# Tuning a minibinder's sheet against a putative beta-D-galactosidase

The starting design was a 92-residue minibinder that laid a four-stranded sheet against a putative beta-D-galactosidase from Eubacteriales. All structures and outcomes here came from a structure prediction model, and none was tested experimentally.

Target sequence: MIFDKAQNMAQYYEGAPLLEKCAEFIRIFEAQNLPDGAYEIDGERVFANIQSYRTGPQTPESRFEAHKKYIDVQYIVSGIEKIRWAKLGDLTQVEERYSKGQDIAFYTGDSRFDFVLTKGTFLMLYPQDAHMPGISDEKDVNVRKIVFKIAANG

Starting design: DDETFNFRKKFETEDVRYEFFLHMTYDPDDNEVIIIAALIITNKKTGKKKIYPYSETVTPDDEKDAKAAMRKFLKKFLDLLDKFREDLERRR

Structure prediction before any mutation:
């Protein structure tokens, strides 16, 4: 995984060239204040979802998730979100939806590290990076974020 | 005084919305003109969007050259919009 400020995103283009398309979209979003919704950026290789929701505490129903086909790049526009992280291999799978054509599976287990994302930060999550989003840091707040999907094989 | 320029234009059919965006800025500290443009196409029935981004960085000789570059790009962009509008009306 990679956790950094968006202004440093260019440092990672060599390892993930499609990340440059995410940075370009962010510049357009900031210049135009694009509405929430789903955006196709480069066919099936790069797309984004601008979404808003309220954070909450972890519950017994909370699950880690992971993706096979896409790398997640989660960018915080506003608010504060805790995203819990673990190595996929350290978790127990409880559901998969790949057989239904969805790029997601769900897991239980212990968090190895918690990322606290704030305005202008991003978290890049590879297929081996399991994550639990939407968690409150100190109190429940409204979050607006852009979730990019970039093809894992470039 | 014209360090930042923003422009928007929308075209619609029954089923589709086309939104053109242009943002241009001159950074005198770096001596760069930054051009950011996009076309966003919305399927009005599903709400799905597709974005066609464009960006360019131009290094002008001086501030007068920077303003000339921005005016030149704006003219090309407006000519594109006029051609697009004509093509869209022809398809009706």
């Amino acid at each position: 995984m990679i956790f950094d400020k968006a202004q440093n995103m260019a440092q990672y283009y060599e390892g993930a060239p499609l990340l440059e398309k995410c940075a370009e979209f962010i510049r357009i979003f900031e210049a135009q204040n694009l509405p929430d919704g789903a955006y196709e950026i480069d066919g099936e290789r790069v797309f984004a979802n601008i979404q808003s929701y309220r954070t909450g505490p972890q519950t017994p129903e909370s699950r880690f998730e992971a993706h096979k086909k896409y790398i997640d790049v989660q960018y915080i526009v506003s608010g504060i979100e805790k995203i819990r992280w673990a190595k996929l291999g350290d978790l127990t799978q409880v559901e998969e939806r790949y057989s239904k054509g969805q790029d997601i599976a769900f897991y239980t287990g212990d968090s190895r590290f918690d990322f606290v994302l704030t305005k202008g930060t991003f978290l890049m999550l590879y297929p081996q990076d399991a994550h639990m989003p939407g968690i409150s840091d100190e109190k429940d707040v409204n979050v607006r974020k852009i979730v990019f999907k970039i093809a894992a094989n470039g | 005084d014209d360090e930042t320029f923003n422009f928007r234009k929308k075209f619609e059919t029954e089923d589709v919305r086309y939104e053109f965006f242009l943002h241009m800025t001159y950074d005198p500290d770096d001596n760069e003109v930054i051009i950011i443009a996009a076309l966003i196409i919305t399927n009005k029935k599903t709400g799905k969007k597709k974005i066609y981004p464009y960006s360019e960085t131009v290094t002008p000789d001086d501030e007068k050259d920077a303003k000339a570059a921005m005016r030149k790009f704006l003219k090309k962009f407006l000519d594109l919009l006029d051609k697009f509008r004509e093509d869209l009306e022809r398809r009706r």

The binder's sheet covered a target helix carrying Glu24, Phe25, Arg27, Ile28, Ala31 and Gln32, along with the loop residue Leu34. Its fourth strand also paired, backbone to backbone, with the target strand at Ala38 and Glu40. Every swap below refers to the binder.

## The strand pairing and the middle of the sheet

The first variant was p.Asn6His + p.Lys49Leu. Asn6, on the first strand, grazed the target's Ala31 and Gln32, while Lys49, on the fourth, made the backbone pairing and leaned on target Tyr39. Together the swaps were predicted to diminish binding sharply. The model found no convincing complex, and either swap could have been responsible.

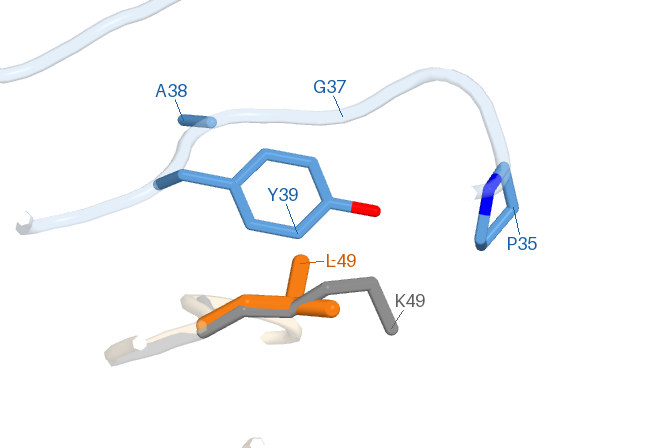
The p.Lys49Leu swap near target Gly37, Ala38 and Tyr39, with the old side chain in gray, the new one in orange and target residues in blue. The close-ups each come from a single predicted structure, whose polar contacts are dashed; the text goes by what most predictions agree on, which may be fewer bonds.

Next, p.Ala38Val enlarged a third-strand residue that rested on the target's Ile28. Predicted binding fell steeply, and the binder had no reliable placement. Valine branches right beside the backbone, so its extra methyl groups probably had no room where sheet met helix.

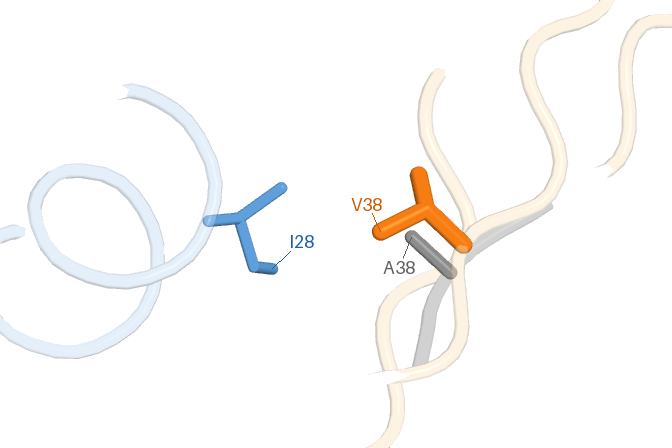
The p.Ala38Val swap opposite target Ile28.

In p.Ile40Met + p.Ser55Gly, the outgoing isoleucine sat against target Leu34 and Tyr39, and the serine hydrogen-bonded to target Glu24. Predicted binding stayed about level, so the starting design was retained. Met40 kept the same partners, as another hydrophobic side chain might, while Gly55 made no lasting contact. The serine's bond appeared dispensable, at least in this combination.

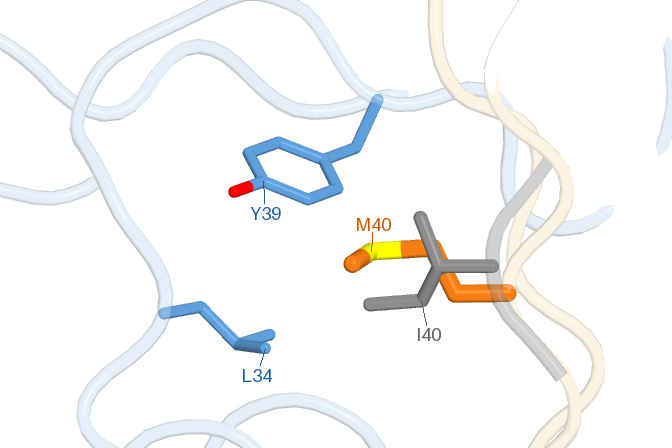
The p.Ile40Met swap beside target Leu34 and Tyr39.

## The hydrophobic patch between helix and strand

The swap p.Pro53Arg replaced a fourth-strand proline that touched the target's Glu24. It was predicted to diminish binding greatly, leaving no trustworthy docking arrangement. Although Glu24 offered an opposite charge, the arginine may have been forced toward the target's hydrophobic Ile28 and Ile41, or its positive Lys21.

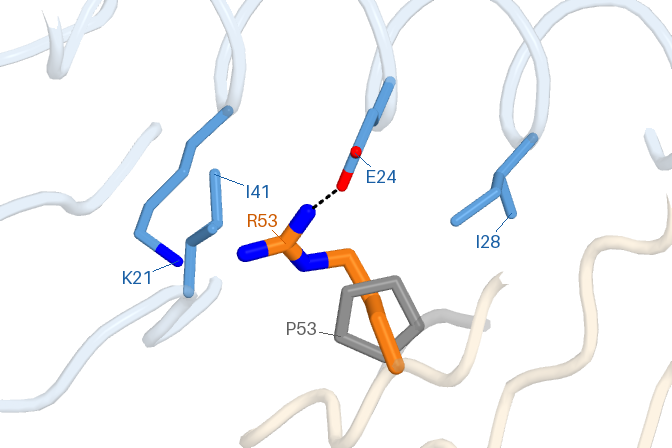
The p.Pro53Arg swap among target Lys21, Glu24, Ile28 and Ile41.

With p.Ile40Arg, arginine took over the spot against target Leu34 and Tyr39. A large loss of binding was predicted, and the model could not settle on a complex. Since methionine had been tolerated here, the likely problem was the cost of burying a charged group against nonpolar surface.

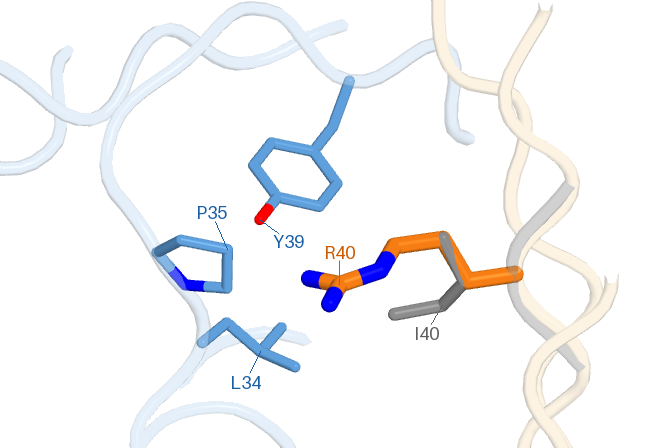
The p.Ile40Arg swap near target Leu34, Pro35 and Tyr39, with the variant laid onto the earlier design's pose.

Then p.Pro53Met revisited the proline next to target Glu24. This was predicted to boost binding strongly, and it became the best design so far. Met53 kept the Glu24 contact and also reached the target's Phe25 and Ile28. Long, flexible and uncharged, it plausibly filled hydrophobic space that proline had left empty.

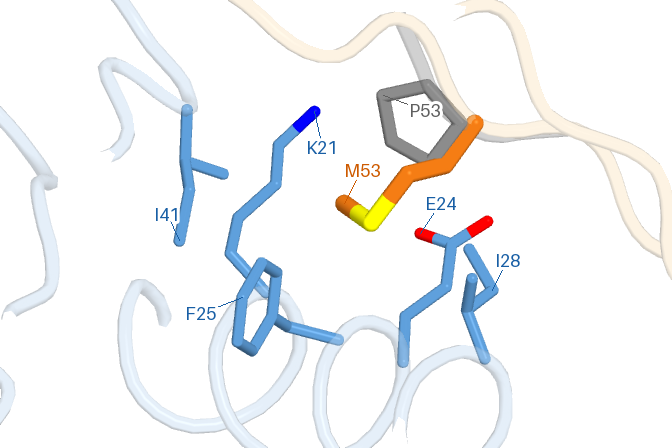
The p.Pro53Met swap among target Glu24, Phe25, Ile28 and Ile41.

On that background came p.Phe7His + p.Ile51Leu. Phe7 had no consistent target contact, whereas Ile51 nestled against target Phe25, Ile28 and Ile41 and bonded through its backbone to Glu40. The pair was predicted to diminish binding severely, and no dependable complex emerged. Leucine may have fitted the patch poorly, or histidine may have disturbed the binder's own fold; the variant could not separate these possibilities.

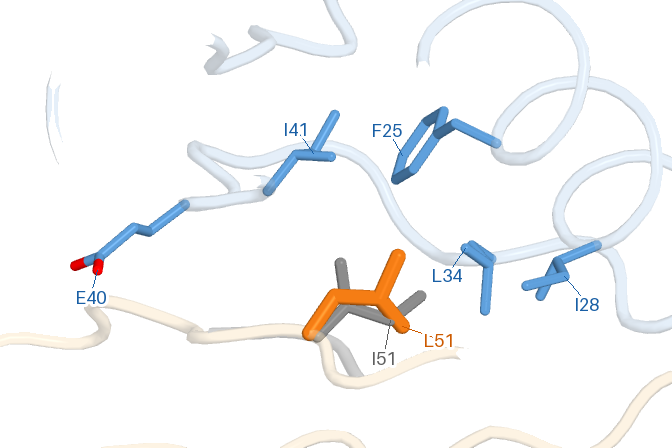
The p.Ile51Leu swap facing target Phe25, Ile28, Glu40 and Ile41.

## The end of the target helix

The swap p.Phe21Leu shrank a second-strand residue lying on the target's Gln32 and Leu34. It left predicted binding essentially unchanged and was not kept. Leu21 touched only Gln32, but the neighboring binder residue Leu22 gained a backbone hydrogen bond to Gln32, which perhaps offset the lost packing.

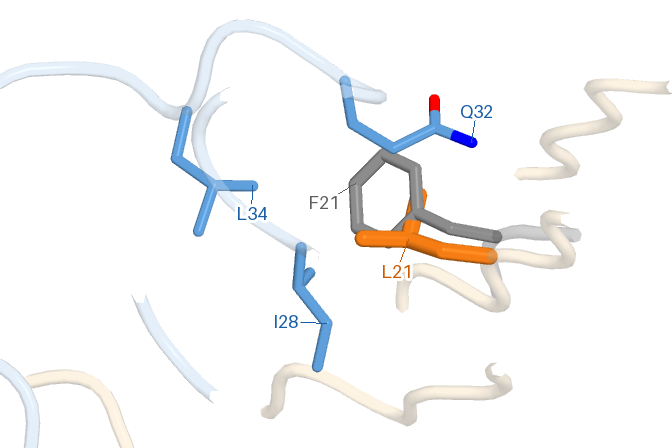
The p.Phe21Leu swap near target Ile28, Gln32 and Leu34.

The variant p.Phe21Gln + p.Ala38Val changed that same phenylalanine along with the alanine over target Ile28. The prediction was for much weaker binding, with no credible placement of the binder. Valine at 38 had already done this alone in the starting design, so the result said little about glutamine at 21.

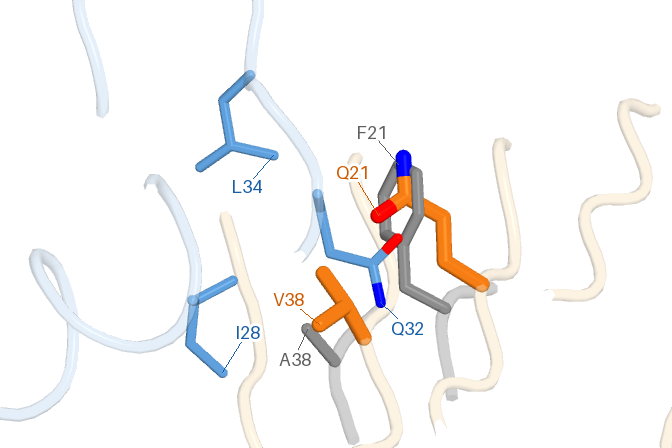
The p.Phe21Gln and p.Ala38Val swaps near target Ile28, Gln32 and Leu34.

## The helix face and the neighboring strand

Two separate sites changed in p.Ile36Leu + p.Lys49His. In the best design so far, Ile36 on the third strand touched target Ile28, and Lys49 paired with the target strand beside Tyr39. The combination was predicted to boost binding, and both swaps were carried forward.

Leu36 lay against target Arg27. His49 preserved the backbone pairing and contacted target Gly37, Ala38 and Tyr39, while the binder's Ile51 lost touch with target Ile28. The flat histidine ring may have suited the exposed strand, but neither swap was tried alone, so the credit belonged to the pair.

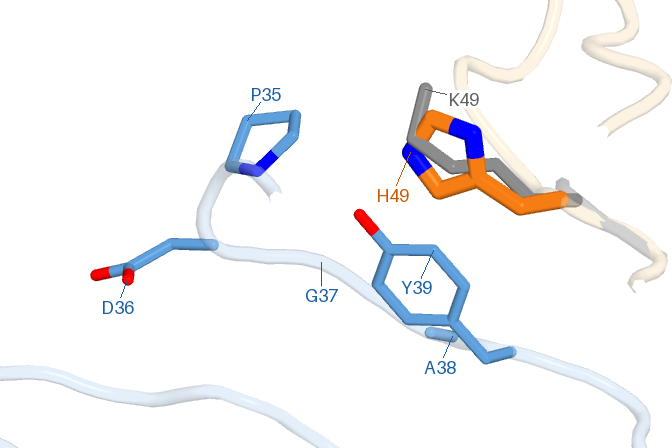
The p.Lys49His swap alongside target Gly37, Ala38 and Tyr39.

From there, p.Leu36Lys + p.Ile51Val altered the leucine on target Arg27 and the isoleucine on target Phe25 and Ile41. Modelled binding dropped heavily. Lys36 formed a salt bridge with target Glu24 but sat close to the like-charged Arg27, and the binder's Ser55 lost its bond to Glu24. Val51 kept its backbone bond and Phe25 contact, but touched Tyr39 in place of Ile41. Charge repulsion, a less well filled patch, or both could have outweighed the new salt bridge.

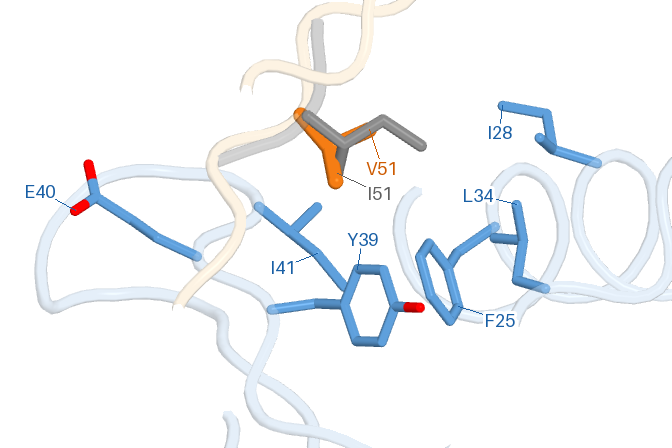
The p.Ile51Val swap among target Phe25, Tyr39, Glu40 and Ile41.

The swap p.Met53Phe put a ring where methionine met target Glu24, Phe25 and Ile28. It was predicted to diminish binding by a wide margin. Phe53 kept those partners and added target Ile41, so the contacts alone did not explain the loss. Possibly the rigid ring fitted awkwardly in a space that methionine could bend into.

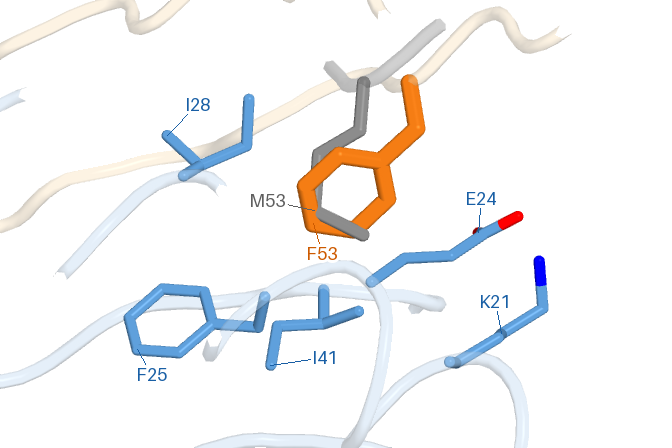
The p.Met53Phe swap among target Glu24, Phe25, Ile28 and Ile41.

## The rim of the interface

The swap p.Phe21Leu was tried again, now in a design whose Phe21 touched target Ile28 and Gln32. No appreciable shift in binding was predicted, and phenylalanine stayed. Leu21 again contacted only Gln32, suggesting that the ring's wider reach contributed little.

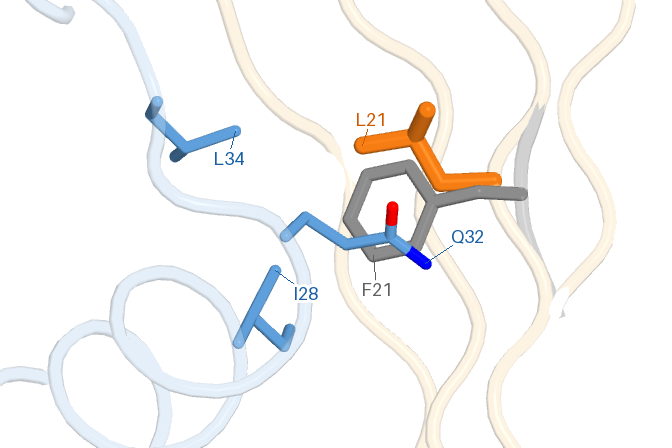
The p.Phe21Leu swap in the updated design, near target Ile28, Gln32 and Leu34.

With p.Ile34Leu, the change fell on a third-strand residue that had no persistent contact with the target. Predicted binding held roughly steady, and the swap was set aside. The binder's Leu34 also stayed clear of the target, as expected for a conservative change outside the contact area.

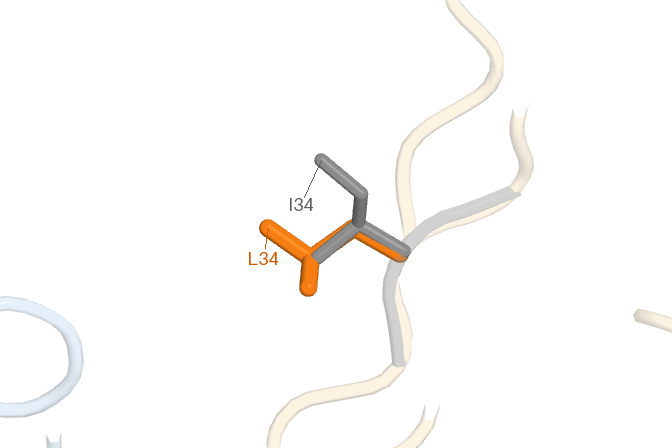
The p.Ile34Leu swap, with no target residue close enough to be drawn.

The variant p.Phe21Leu + p.Thr57Asp changed the phenylalanine on target Ile28 and Gln32 together with a fourth-strand threonine that had no regular target partner. This pairing was predicted to boost binding and was kept. Asp57 formed a salt bridge with target Arg27, Leu21 rested on Gln32, and the binder's Leu22 made its backbone bond to Gln32. Because p.Phe21Leu alone had been neutral on this background, the aspartate was the likelier source of the gain, though it might have depended on the leucine.

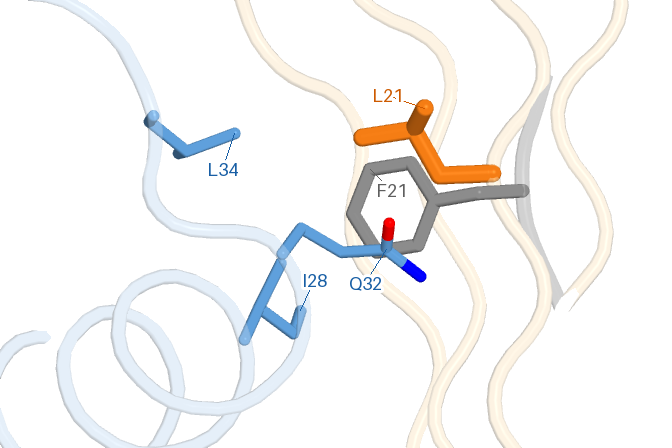
The p.Phe21Leu swap from this pair, beside target Ile28, Gln32 and Leu34.

## What the target wants from a binder

The best design overall carried p.Phe21Leu + p.Ile36Leu + p.Lys49His + p.Pro53Met + p.Thr57Asp. It was predicted to bind far better than the starting design, and its interface was modelled with confidence.

Final design: DDETFNFRKKFETEDVRYEFLLHMTYDPDDNEVIILAALIITNKKTGKHKIYMYSEDVTPDDEKDAKAAMRKFLKKFLDLLDKFREDLERRR

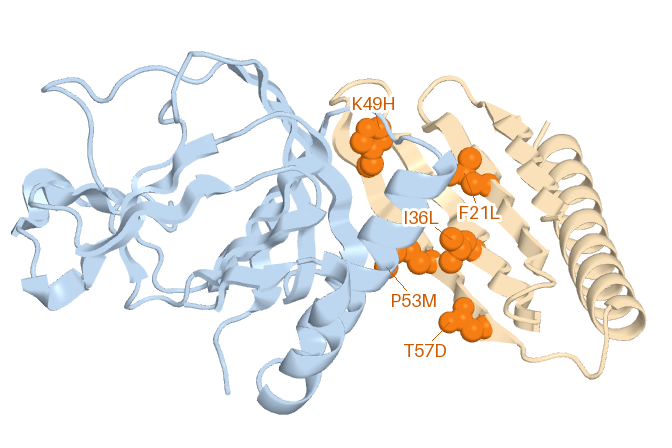
The whole final complex, with the target in pale blue, the binder in pale orange and the side chains that differ from the start as orange spheres.

The predictions favored a fourth strand paired with target Ala38 and Glu40, with well-fitted hydrophobic side chains over target Phe25, Ile28 and Ile41. The clearest gain came from flexible methionine at binder position 53, alongside isoleucine at 51 and a small alanine at 38. Position 40 accepted isoleucine or methionine against target Leu34 and Tyr39, and position 21 accepted phenylalanine or leucine. Histidine at 49 and leucine at 36 were favored as a pair.

Around that core, the preferred design matched charges, with binder Asp57 facing target Arg27 and binder Lys50 facing target Glu40, while binder Arg8 and Ser55 hydrogen-bonded to target Gln32 and Glu24, respectively. The predictions argued against arginine at 40 or 53, phenylalanine at 53 and valine at 38. They also cast doubt on lysine at 36 and on replacing Ile51, although those swaps were only seen in combinations.